The target is a MaoC-like domain-containing protein.

Target sequence: MLTVSREELDSYIGKDLPPSDWLTIDQEQINAFADATLDHQFIHVDPEKAALTPFGTTIAHGYLTLSLISYFLGECGIAPGNVQMAVNYGTDKVRFLEPVKVNSEIRCVARLLAVREKKPGQVLTTTRMTVEVKGSETPALIADILSLFICDNN

Starting minibinder sequence: MSFEDRLFLAILSMIKEYGIKDVHEQMAAFSLYGNFDRKMKKAGGKEKEEVVEEFREKVKDYFKDYPDIYERYFGKNQ

All structures and binding effects described here are computed predictions and have not been measured in experiments.

With Q26I and M27F, both in its second helix, the binder is predicted to grip the target about as well as before. I26 rests against target P54 and F55, which the glutamine only grazes, and F27 keeps the methionine's contacts with target F55 and I59. Elsewhere, binder L12 gains contact with target L52, while binder F30 loses target P54 and binder N35 loses its hydrogen bond to target Q41. Gains and losses may cancel. The starting design remains the reference, the best design so far, on which each new variant is built.

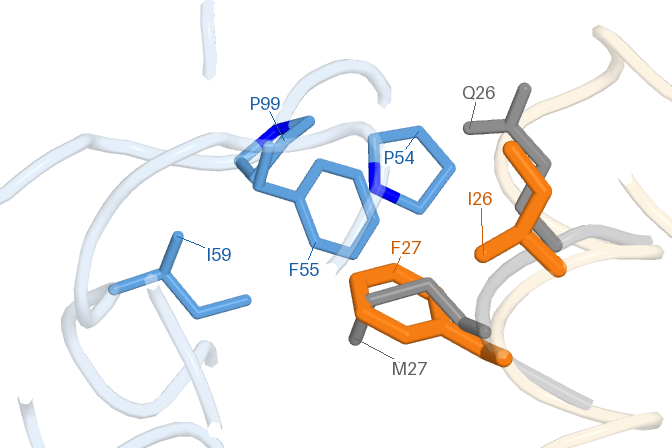
Q26I and M27F near target P54, F55, I59 and P99, with old side chains in gray, new ones in orange and target residues in blue. In every panel, a dashed line is a polar contact in that particular model; the text counts only contacts that most of the models share.

Combining F8Y, L12Y, H24N and F30Y lowers predicted affinity sharply. The variant has no reliably modelled position on the target. In the reference, binder F8 lies against target F42, K49 and L52, and binder F30 against target F42, T53 and P54, while binder H24 hydrogen-bonds to the backbone of target F96. Tyrosine hydroxyls may be costly to bury on these largely nonpolar surfaces, but no single substitution can be blamed.

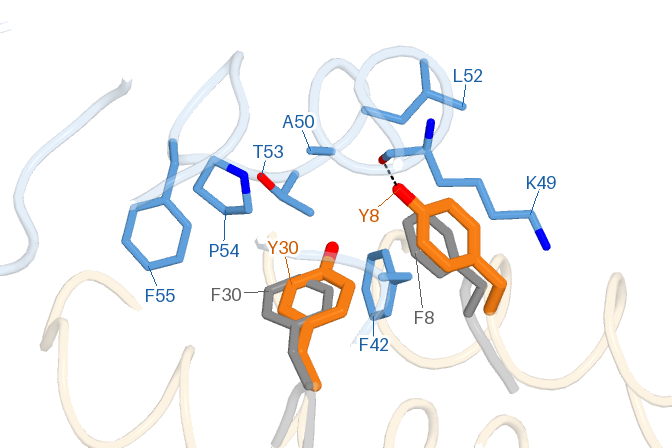
F8Y and F30Y with target F42, K49, A50 and L52 through F55.

As far as predicted binding goes, Q26L is neutral. Leucine settles against target P54 and F55 more fully than glutamine does. A nonpolar side chain suits these rings, yet the added contact brings no clear benefit, and the reference stands.

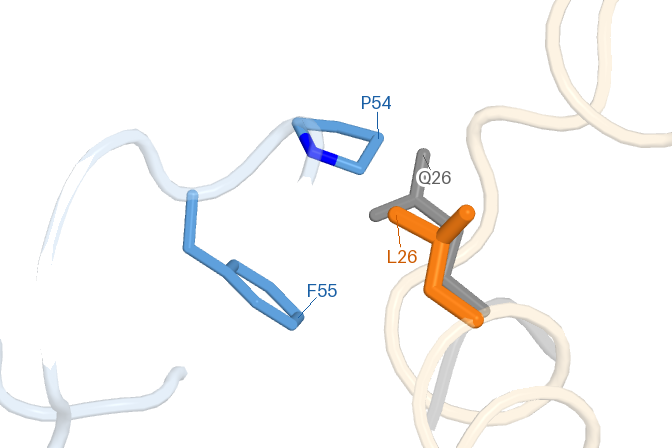
Q26L beside target P54 and F55.

Introducing M14A into the reference leaves its predicted grip essentially unchanged. Neither residue at this first-helix position makes lasting contact with the target, which probably explains why the side chain can be shortened.

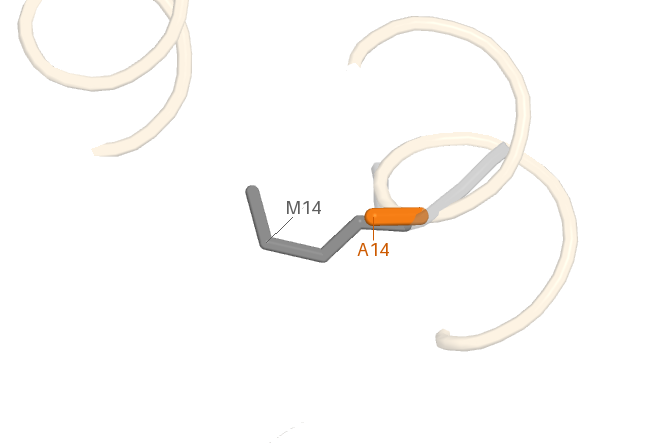
M14A, with no target residue near enough to draw.

The D61K variant is expected to keep roughly the affinity of the reference. The substitution reverses a charge in the binder's third helix, but neither side chain engages the target. The starting design is retained.

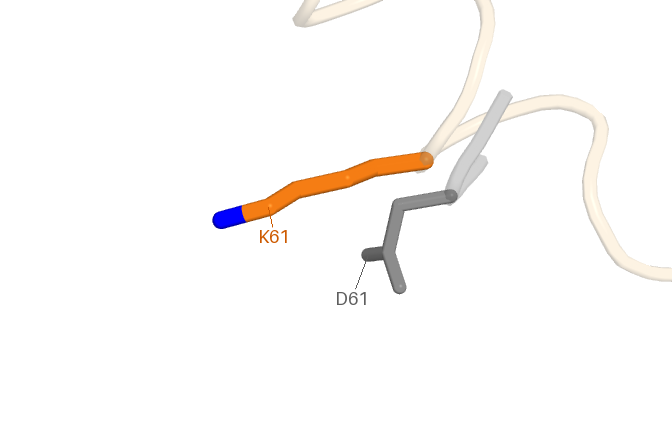
D61K, with no target residue close enough to show.

With L9I and V23Y, the binder is predicted to grip the target better. In the second helix, valine reaches only target P99, whereas tyrosine spreads across target F55, L97, E98 and P99. Position 9, in the first helix, stays off the interface. The broad aromatic ring is therefore the likelier source of the gain, although the pair is not tested separately. This variant becomes the reference.

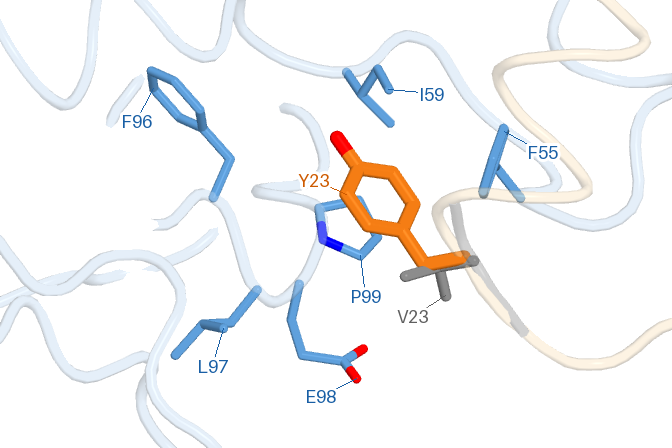
V23Y with target F55, I59 and F96 through P99.

L12H, in the first helix, lowers predicted affinity. Leucine lightly brushes target L52 and T53, while histidine forms a hydrogen bond to the L52 backbone, and a salt bridge appears between binder E4 and target K49. The new contacts do not explain the decline. One possibility is that they fail to repay the cost of stripping water from polar groups. Leucine stays.

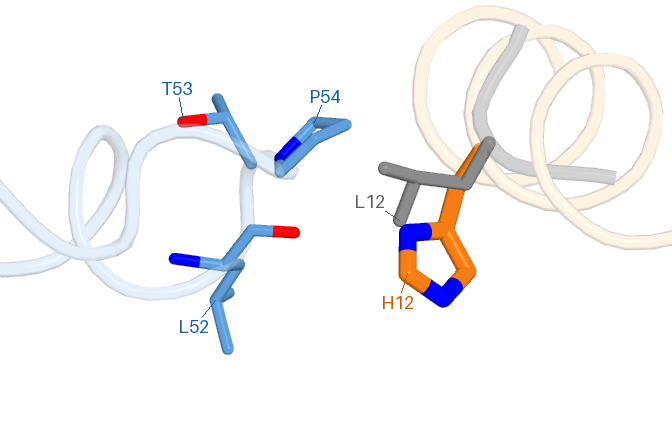
L12H beside target L52, T53 and P54.

For predicted binding, G34S is beneficial. Glycine scarcely reaches target Q41 and F42, whereas serine fits against Q41. The gain comes despite the loss of a hydrogen bond between binder Y33 and target K49. Serine may fill a small gap, and replacing flexible glycine may also steady the second helix. The substitution joins the reference.

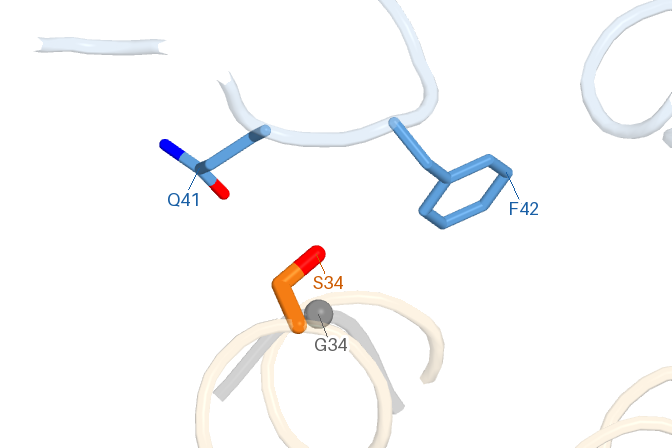
G34S beside target Q41 and F42.

Grafting E4D, F8M, L12I and Y33I onto the reference loosens its predicted grip. D4 gains a salt bridge to target K49, and I12 preserves contact with target L52. However, M8 loses the phenylalanine's contact with L52, and I33 keeps target F42 but no longer reaches K49. The aromatic rings may cover this patch better than their replacements, by more than a salt bridge can offset. The variant is set aside.

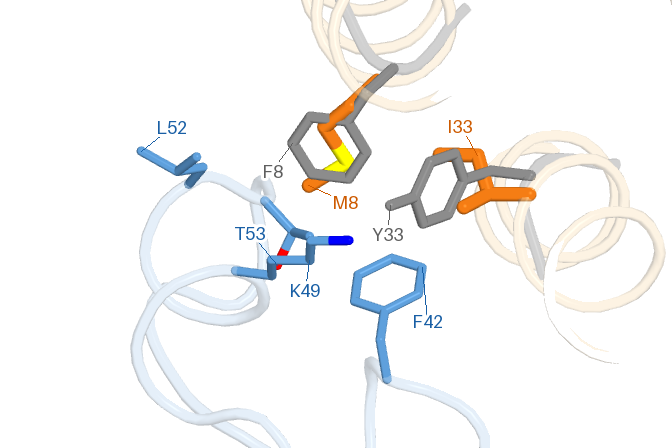
F8M and Y33I with target F42, K49, L52 and T53.

The variant carrying Y23H and F30W is expected to lose affinity. The smaller histidine retains target F55 and P99 but gives up L97 and E98. The bulkier tryptophan retains target F42 and T53 but loses P54, and binder L12 slips away from target L52. Either a reduced footprint at 23 or a poorer fit at 30 could be responsible, and neither substitution is kept.

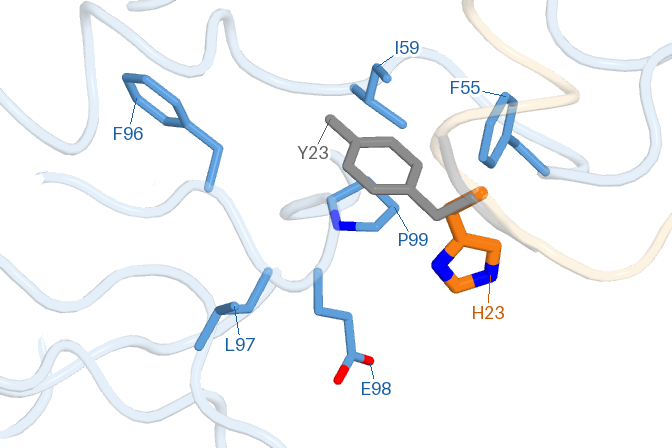
Y23H with target F55, I59 and F96 through P99.

With M14A, E25I, Q26L and A28S, the binder grips the target better in the predictions. Of these positions, only 26 touches the target, where leucine adds F55 to the glutamine's contact with P54. Other contacts shift: binder Y23 gains target F96, binder F30 trades target P54 for I43 and F55, and binder F8 loses target L52.

M14A and Q26L are each neutral on the starting design, so the gain may depend on the newer background, on E25I or A28S, or on the combination. All four are carried into the new reference.

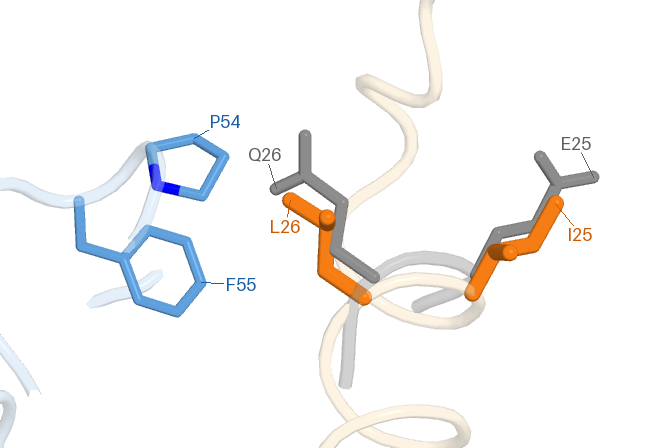
Q26L and E25I near target P54 and F55.

Together, F8R, L26Y, M27D and S34A cause a large fall in predicted affinity. No dependable bound arrangement emerges. Charges replace binder F8, which covers target F42 and K49, and binder M27, which lies on target F55 and I59. Placing charges against nonpolar surfaces is a plausible cause, though the changes at 26 and 34 may contribute. The reference is unchanged.

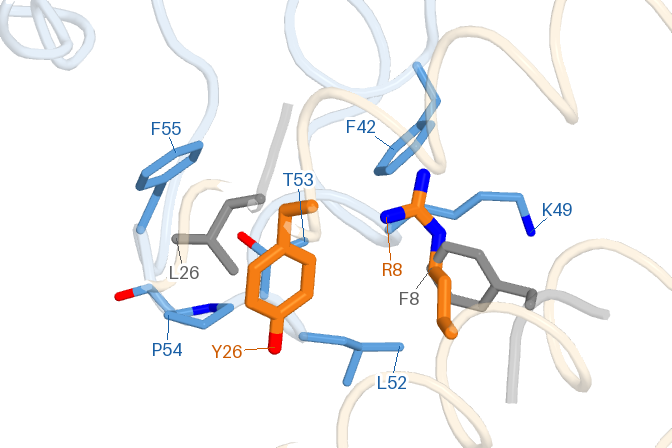
F8R and L26Y, laid onto the earlier design's pose, with target F42, K49 and L52 through F55.

In terms of predicted binding, the combination of L12I, S31R, S34D and D37L is neutral. D34 keeps contact with target Q41 and adds a hydrogen bond to the backbone of target F42, while I12 meets target L52 and T53 more loosely than leucine does. Position 31 still only skims target Q41, and 37 stays clear. Binder F8 and M27 gain target L52 and I43, respectively. The extra contacts yield no net advantage, so the variant is not adopted.

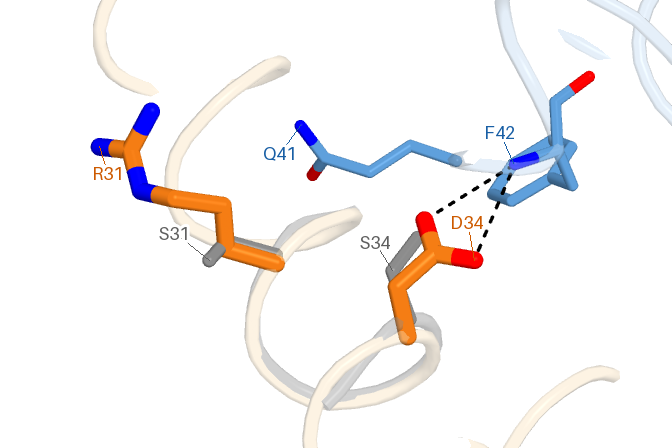
S34D and S31R near target Q41 and F42.

Adding H24W and M27L to the reference greatly loosens its predicted grip. Tryptophan keeps the hydrogen bond to the backbone of target F96 and also leans against that residue, and binder F8 gains target L52. But L27 loses target I59, retaining only F55, and binder F30 loses target I43 and F55. The shorter leucine may leave a gap, or the large tryptophan may displace the helix. Both are discarded.

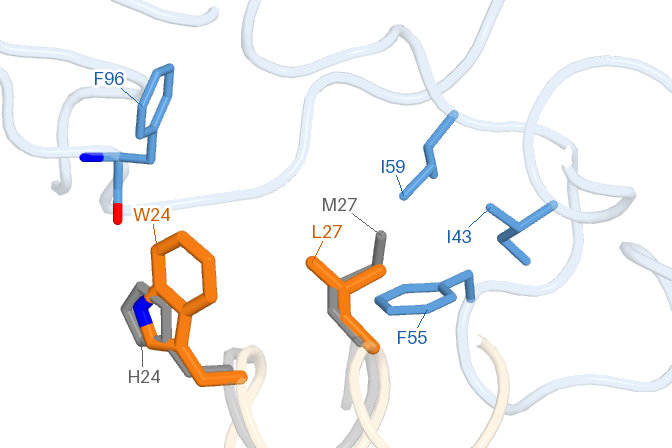
M27L and H24W with target I43, F55, I59 and F96.

The F36L variant is expected to match the reference in affinity. This second-helix position has no lasting target contact with either residue. Binder F8 gains target L52, binder F30 exchanges target I43 for P54, and binder Y23 loses target F96, shifts that apparently matter little overall.

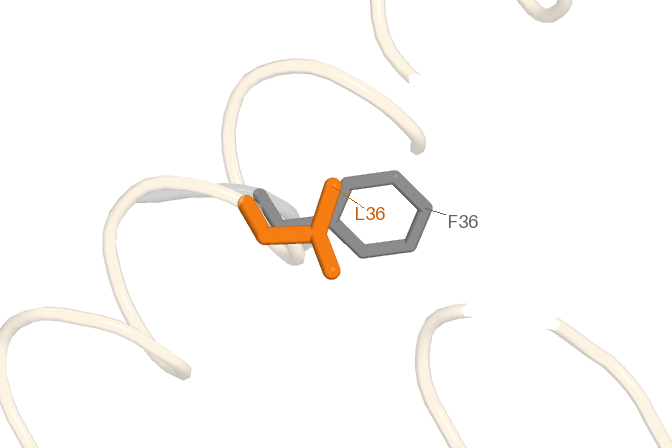
F36L, with no target residue near enough to draw.

With F36L and D65N together, the binder is again predicted to grip about the same. Position 65 lies in a binder loop and, like 36, does not engage the target, so removing its charge has no evident effect. The reference is retained.

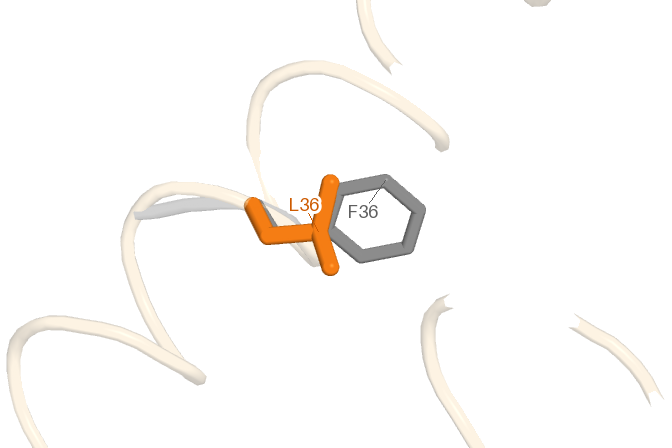
F36L in the variant that also carries D65N, with no target residue close enough to show.

Pairing F8E with Y23V lowers predicted affinity steeply. The variant cannot be placed on the target with confidence. It removes the ring that covers target F42 and K49, along with the ring spanning target F55 and F96 through P99. Because the starting design has a modelled interface with valine at 23, the glutamate at 8 is the stronger suspect, although the two losses may compound.

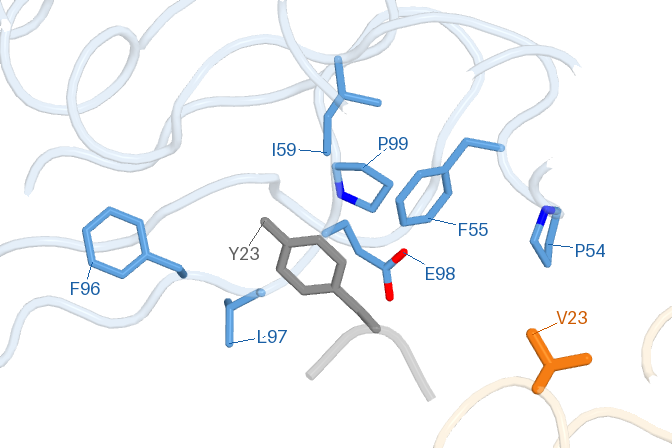
Y23V, laid onto the earlier design's pose, with target P54, F55, I59 and F96 through P99.

The best design overall carries L9I, M14A, V23Y, E25I, Q26L, A28S and G34S. It is predicted to bind far better than the starting design, with a confidently modelled interface.

Final sequence: MSFEDRLFIAILSAIKEYGIKDYHILMSAFSLYSNFDRKMKKAGGKEKEEVVEEFREKVKDYFKDYPDIYERYFGKNQ

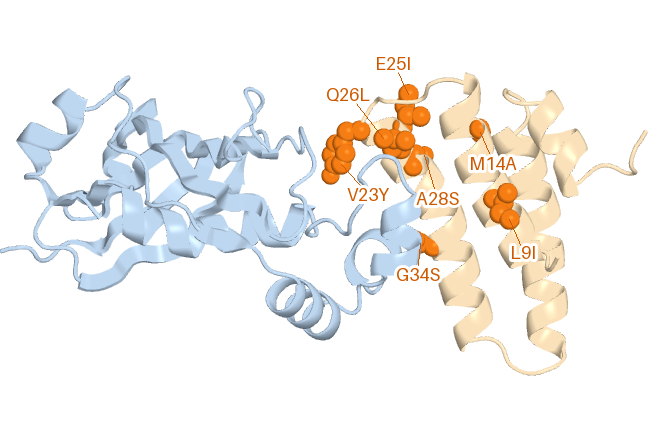
The final complex, with the target in pale blue, the binder in pale orange and side chains that differ from the start as orange spheres.

For this target, the predictions favor a largely nonpolar face built from the binder's first two helices. Aromatic F8 and Y33 cover target F42 and K49, and F30 spans target F42, I43, T53 and F55. Aliphatic L12, I15 and L26 line the target stretch from L52 to F55, and flexible M27 reaches target F55 and I59. Position 23 appears to need a broad ring such as tyrosine for target F55 and F96 through P99. Polar contacts complete the interface: H24 hydrogen-bonds to the backbone of target F96, and at 34 serine is preferred to glycine against target Q41.

The predictions disfavor histidine at 12. They also argue against charges at 8 or 27, a smaller side chain at 23, tyrosine or tryptophan at 30, and H24W paired with M27L, though this evidence comes from combined substitutions. Noncontacting positions such as 14, 36, 61 and 65 tolerate the changes tried. An added hydrogen bond or salt bridge does not by itself ensure better predicted binding, so preserving the aromatic and aliphatic fit comes first.